# Designing a minibinder against a ParB/Sulfiredoxin domain

A helical valine stands out among the many charged residues at this site on a ParB/Sulfiredoxin domain-containing protein from Kitasatospora. It offers a partner both a nonpolar side chain and a backbone open to hydrogen bonding. Here the partner is a 67-residue minibinder. Every structure and every effect on binding described below is computed, not measured.

Target sequence: MTIGMITLSEVLDFRAGDADAYDRCSGCGKLARIRVASNSVWCCGSRAYARISTVRDVLEIKRDDSHYADLMDSIRHHGIGLPILIYGREVHNGHHRIAAAFDLGLEEIPWTNDSSIGWEEDWPDDSVLDCGA

Starting binder sequence: SPEIYGRALAAFYRERDGYDANFDVRQLSERNYVASATLVNPEEERPVLVYFRPEGDELPVLRIRYQ

The valine is target V36. In the starting model, the binder's first helix covers it with L9 and F12, while binder R16 and D17 form salt bridges with target D23 and R51, respectively. The binder's fourth strand runs alongside target residues 33 to 36, making backbone hydrogen bonds. Each round mutates the baseline, meaning the best design so far.

## The strands beside the valine

Round 1 makes V61I in the fourth strand, and its predicted affinity comes out ahead of the baseline's. Binder V61 rests against target A21 and I34. Isoleucine, larger by one carbon, keeps A21 and reaches V36, though it gives up the packing and backbone hydrogen bond with I34. Nearby, binder E58 gains hydrogen bonds to the backbone of target V36 and A37. A closer fit around the valine may explain the gain, and V61I joins the baseline.

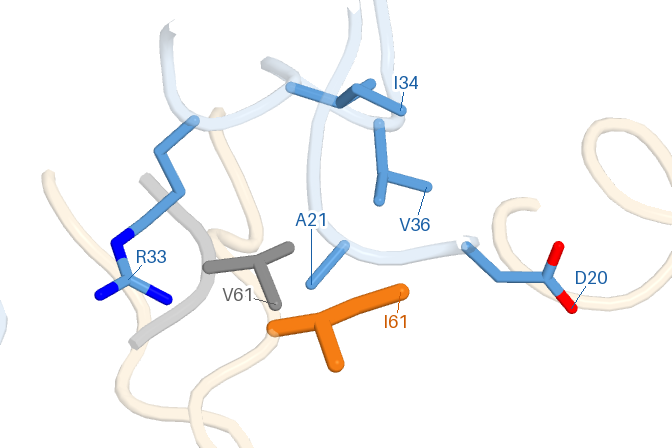
V61I near target A21, I34 and V36, with the old side chain in gray, the new one in orange and target residues in blue. Throughout, dashed lines are the polar contacts of just the one model drawn; the discussion ignores those that don't recur across predictions.

Round 2 brings E55A in the third strand: no real change in predicted binding. Binder E55 lies against target W42, whereas alanine makes no lasting contact, so that interaction seems dispensable. The baseline keeps E55.

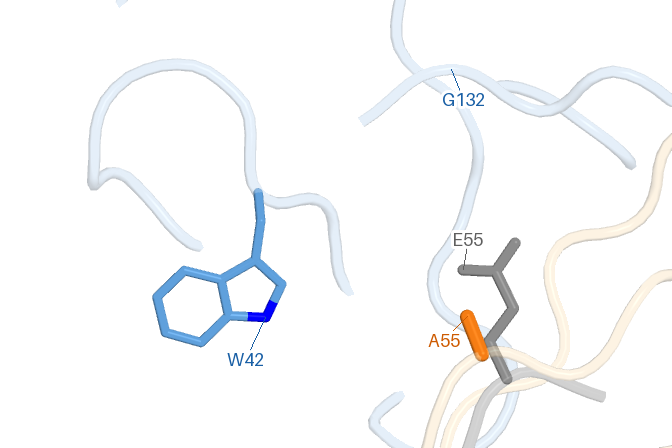
E55A with target W42 and G132.

## The first helix and the fourth strand

Round 3 tries E15F in the first helix, which is predicted to lose heavily to the baseline. Binder E15 hydrogen bonds to target N39. A phenyl ring cannot replace that bond and may crowd this polar spot, but the variant has no reliable modelled position on the target in which to check. It is dropped.

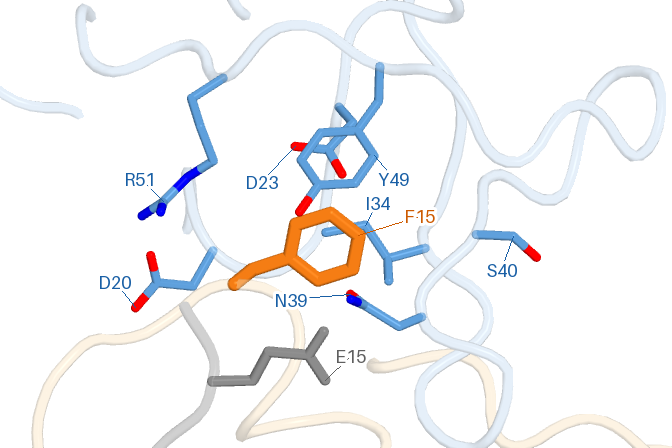
E15F, overlaid on the earlier design's pose, near target N39, Y49 and R51.

Round 4 combines R16S, E58W and I64S, and the computed affinity falls far behind the baseline's. Binder R16 normally pairs with target D23, binder E58 hydrogen bonds along target V36 to S38, and binder I64 leans on target D18 and D20. The mutations remove a positive charge, a hydrogen-bonding carboxylate and nonpolar bulk all at once. No convincing complex emerges, and the blame cannot be divided. None is kept.

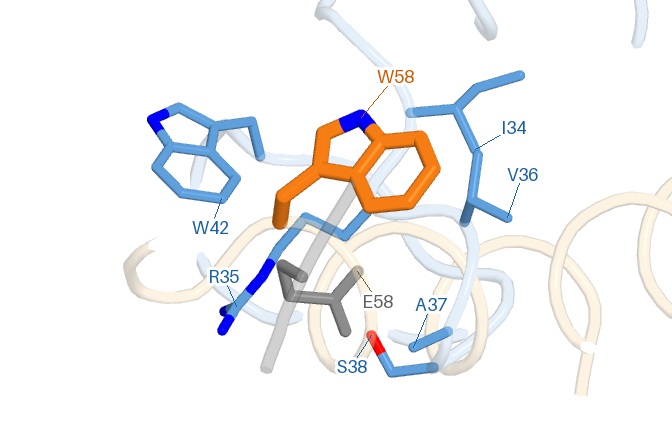
E58W, overlaid on the earlier design's pose, near target R35, V36, A37 and S38.

Round 5 brings F12Y, L59S and Y66S: a much worse predicted binder. In the baseline, binder F12 and L59 both cover target V36, while binder Y66 lies against target G17 and H92. The variant cannot be placed with confidence. Making the valine's cover more polar could be costly, as could removing the ring at position 66, but these effects are not separated. The baseline stands.

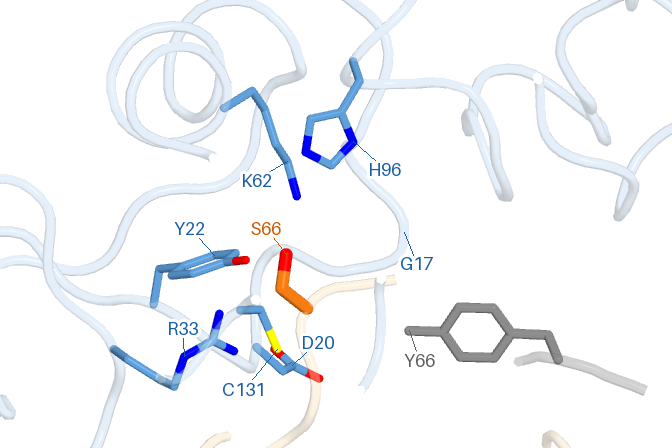
Y66S, superimposed on the earlier design's pose, near target G17, D20 and Y22.

Round 6 tries L62V in the fourth strand, which likely ties with the baseline on predicted binding. Leucine touches target V128 and C131, and the shorter valine touches L129 instead. This looks like an even exchange of nonpolar contacts, and L62 stays.

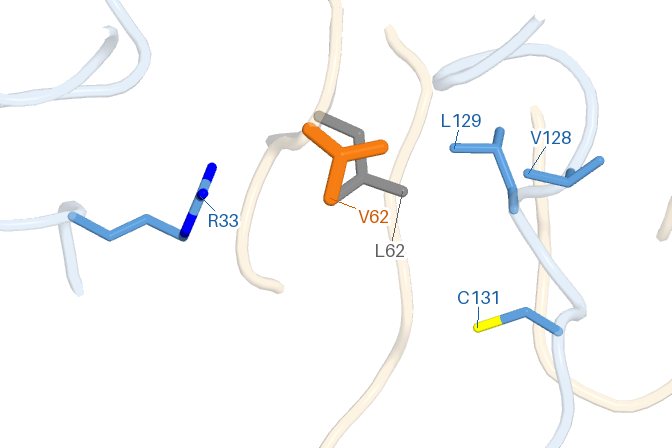
L62V with target R33, V128, L129 and C131.

Round 7 makes R16Y, and its modelled affinity comes out far behind. From the first helix, binder R16 forms a salt bridge with target D23, hydrogen bonds to N39 and lies along Y49 and R51. Tyrosine offers a flat surface but lacks arginine's charge and flexible reach, which may be why no dependable pose results. R16 stays.

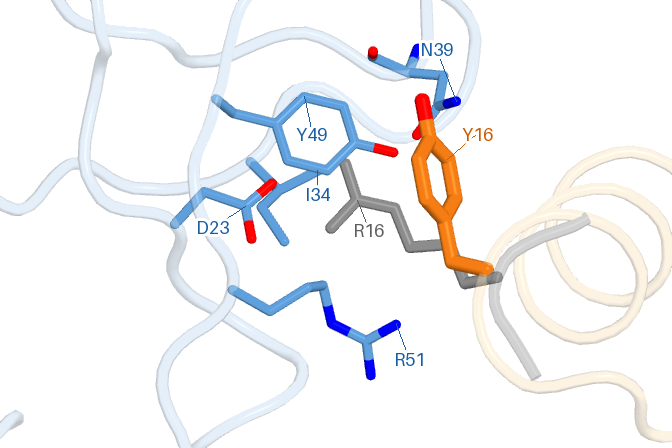
R16Y, overlaid on the earlier design's pose, among target D23, N39, Y49 and R51.

Round 8 brings A8F in the same helix: a far weaker binder by prediction. Binder A8 only grazes target V36. There may be no room for a ring here, although the variant's placement is too uncertain to show a clash. The alanine is retained.

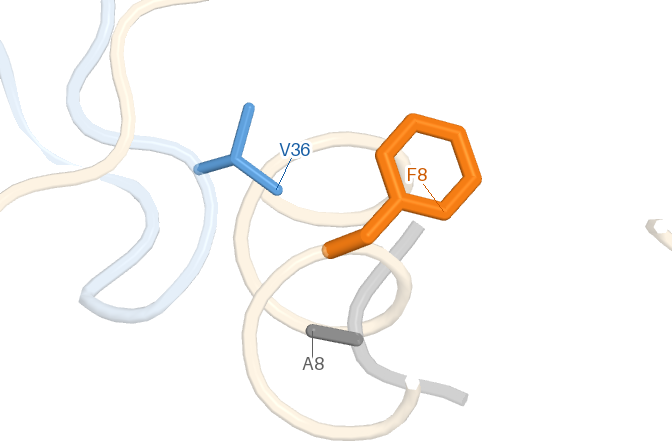
A8F, superimposed on the earlier design's pose, beside target V36.

## Across the binder's strands

Round 9 combines L28I, P60L and R63E, which together likely win on predicted binding. In the first strand, binder I28 just reaches target L129, where leucine has no lasting contact. In the fourth, binder L60 adds packing against target R35 to proline's contact with R33. Binder E63 gives up arginine's salt bridge with target E121 and its packing on W119 and V128, and merely brushes R33.

Binder L59 and I61 also regain backbone hydrogen bonds with target V36 and I34, while binder E58 loses its bonds to the target backbone. Removing proline may let the strand pair more regularly, but no mutation is tested alone. All three enter the baseline.

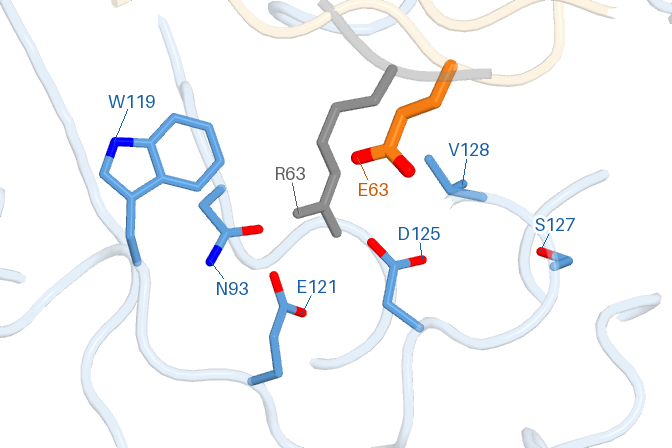
R63E with target N93, W119, E121 and V128.

Round 10 makes I28L, A37G and I61V, and the predicted affinity comes out about even with the baseline's. Binder L28 rests on target L129, and binder position 37, in the second strand, makes no steady contact as either residue. Binder V61 loses touch with target V36 but keeps its backbone bonds. The advantage isoleucine shows in round 1 may depend on context, or its loss may be offset here. The baseline is unchanged.

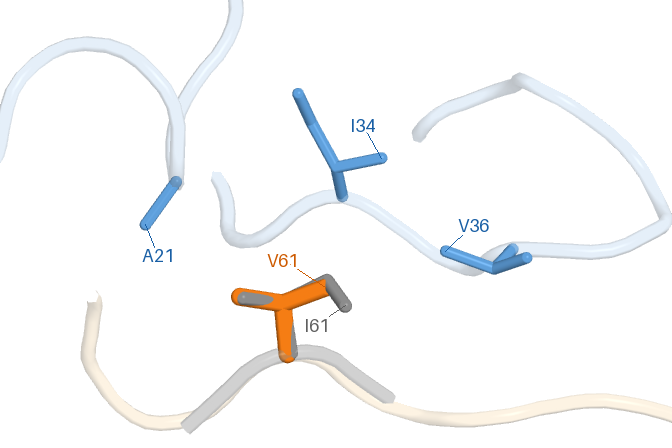
I61V with target A21, I34 and V36.

Round 11 returns to L62V: a better predicted binder. Binder L62 now makes a backbone hydrogen bond to target R33, whereas valine only skims R33 and L129, so the local contacts do not explain the gain. Elsewhere, binder E15 and R16 gain hydrogen bonds to target N39, and binder E58 to the V36 backbone, while salt bridges to target R35 and a backbone bond to target I34 disappear.

Valine's branched side chain suits strands and may subtly reseat the binder. Since the same mutation ties in round 6, its value appears to depend on the changes from round 9. V62 is carried forward.

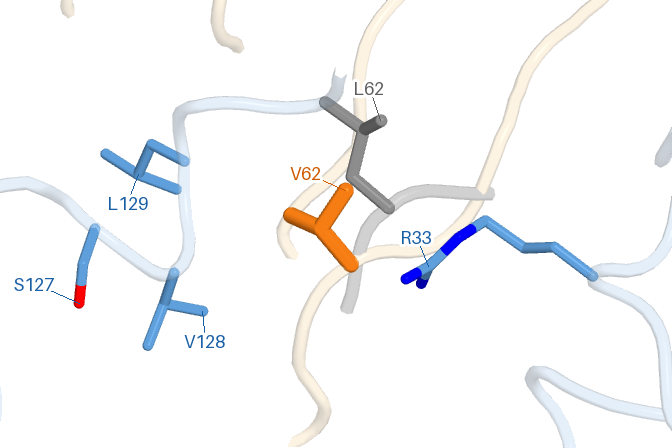
L62V with target R33, S127, V128 and L129.

## Charges on the third strand

Round 12 tries R46D, which is expected to lose to the baseline by a wide margin. Binder R46 forms a salt bridge with target E90, despite sitting near the positive target R15. Aspartate holds no steady contact, and binder E15 also loses its bond to target N39. The charge reversal plausibly turns attraction to E90 into repulsion. R46 stays.

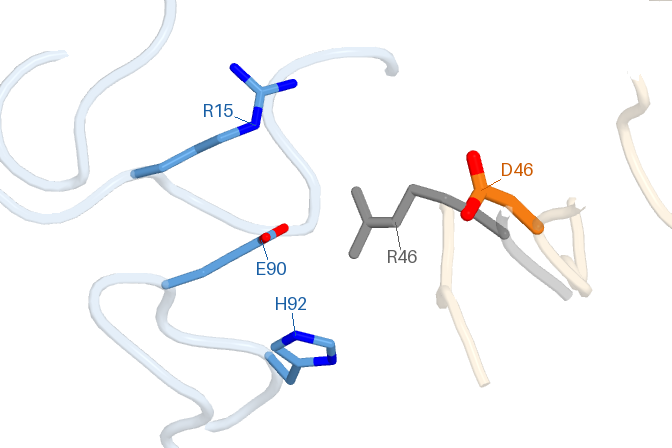
R46D with target R15, E90 and H92.

Round 13 makes R53E, and its computed affinity comes out behind. Binder R53 lightly touches target L129 and D130, and glutamate loses even that. A negative charge may be unwelcome near D130, since electrostatic effects do not require close packing. The mutation is set aside.

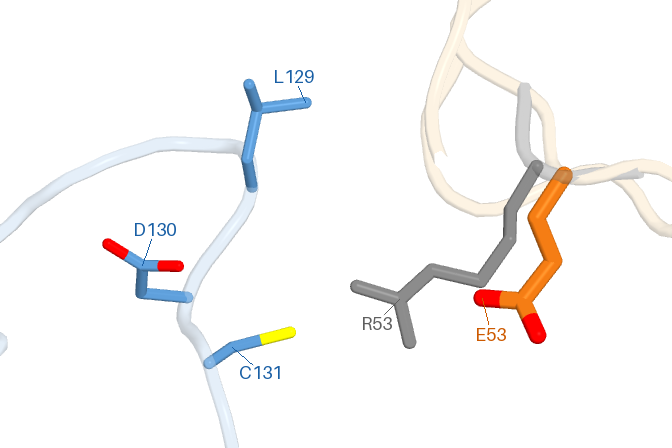
R53E with target L129, D130 and C131.

## The ring over the valine

Round 14 brings F12R, R46H and V62I: a much worse predicted binder. Binder R12 still lies on target I34 and V36 and bonds to the D20 backbone, but it puts a charge on a nonpolar patch. Binder H46 loses the salt bridge to target E90, binder I62 packs against target L129, and the binder shifts on the target. The lost bridge echoes round 12, though no single cause is isolated. None of these is kept.

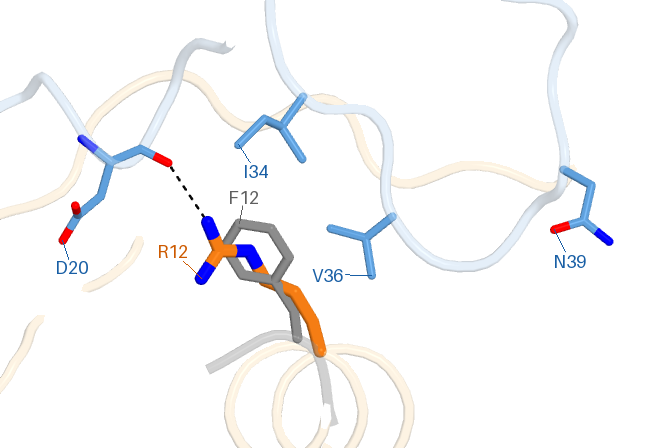
F12R with target D20, I34, V36 and N39.

Round 15 tries F12H alone, which likely loses on predicted binding. Phenylalanine spans target I34, V36 and N39, while the smaller, more polar histidine keeps only V36. Binder E15 and R16 also lose their hydrogen bonds to target N39. A full nonpolar ring seems to seat the helix better, and F12 stays.

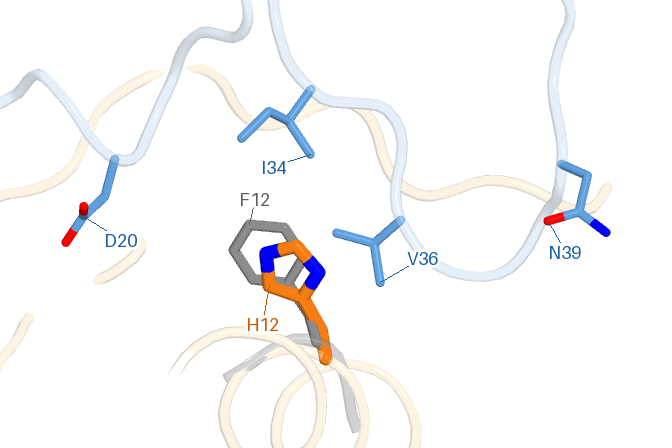
F12H with target D20, I34, V36 and N39.

## The fourth strand and the rim

Round 16 combines L59M, E63D and Y66H, and the modelled affinity trails the baseline's. Binder M59 preserves leucine's contacts with target V36, and binder H66 preserves tyrosine's with target G17 and H92. Binder E63 barely meets the target, but D63 touches target V128 and sits near the like-charged D18. Repulsion is one possible cause, though similar contacts at the other positions need not be equally favorable. The baseline stands.

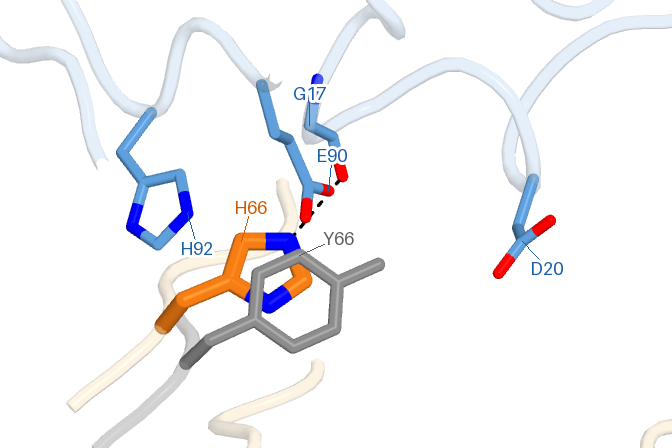
Y66H with target G17, D20, E90 and H92.

Round 17 brings R53Y: essentially no change in predicted binding. Tyrosine trades arginine's faint contacts with target L129 and D130 for packing on A133. Read alongside round 13, this suggests that adding a negative charge here matters more than losing the positive one. R53 remains.

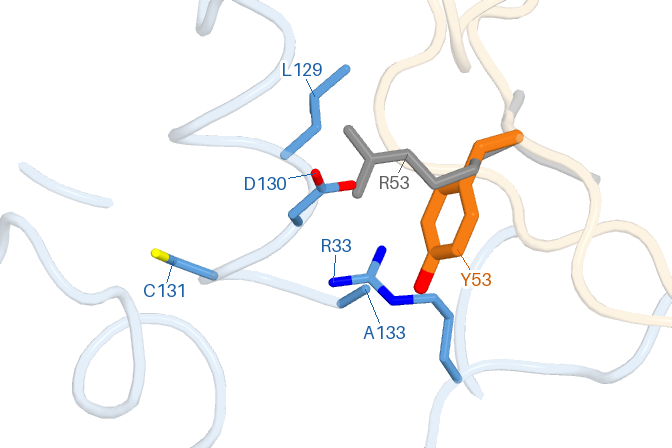
R53Y with target L129, D130 and A133.

Round 18 tries R65W, which is predicted to lose to the baseline. Binder R65 lies against target W119. Tryptophan keeps that contact and adds target N93, while binder S29 and N32 gain hydrogen bonds to target D126. These added contacts do not explain the loss, and R65 stays.

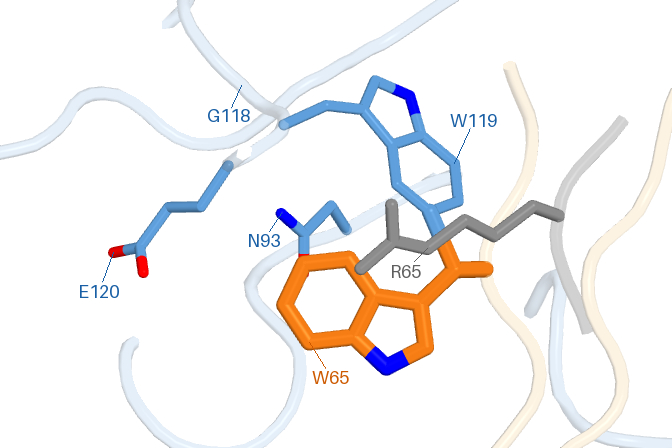
R65W with target N93, G118, W119 and E120.

## The interface as a whole

The best design overall comes from round 11 and carries L28I, P60L, V61I, L62V and R63E. Its predicted binding is far better than that of the starting design, and its interface is modelled with confidence.

Final binder sequence: SPEIYGRALAAFYRERDGYDANFDVRQISERNYVASATLVNPEEERPVLVYFRPEGDELLIVEIRYQ

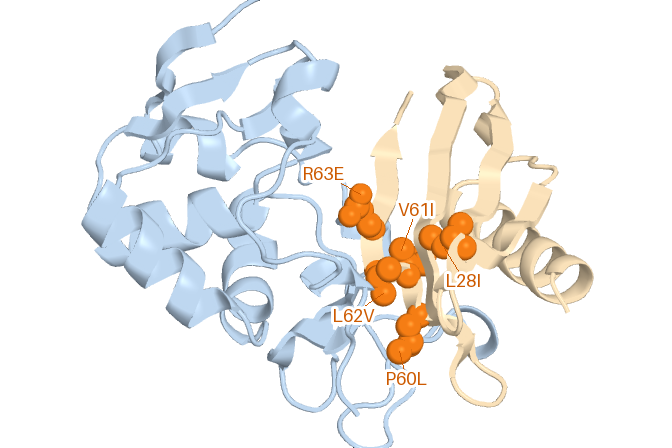
The final complex, with the target in pale blue, the binder in pale orange and side chains that differ from the start as orange spheres.

The predictions favor a nonpolar cover for target V36, supplied by a phenyl ring at binder position 12 and aliphatic side chains at 59 and 61. The fourth strand adds backbone hydrogen bonds, with binder E58 bonding along target V36 to S38. Binder I28, L60 and E63 are favored as a group, and in their company valine does better than leucine at 62.

Around this center, the predictions favor complementary polar groups: arginines at binder positions 16 and 46 for target D23 and E90, and a glutamate at binder position 15 for target N39. Binder I64, R65 and Y66 extend the interface toward target D20, W119 and H92.

They disfavor aromatic replacements at binder positions 8, 15, 16 and 65, a more polar side chain at 12, and acidic residues at 46 and 53, where the target presents negative charges of its own.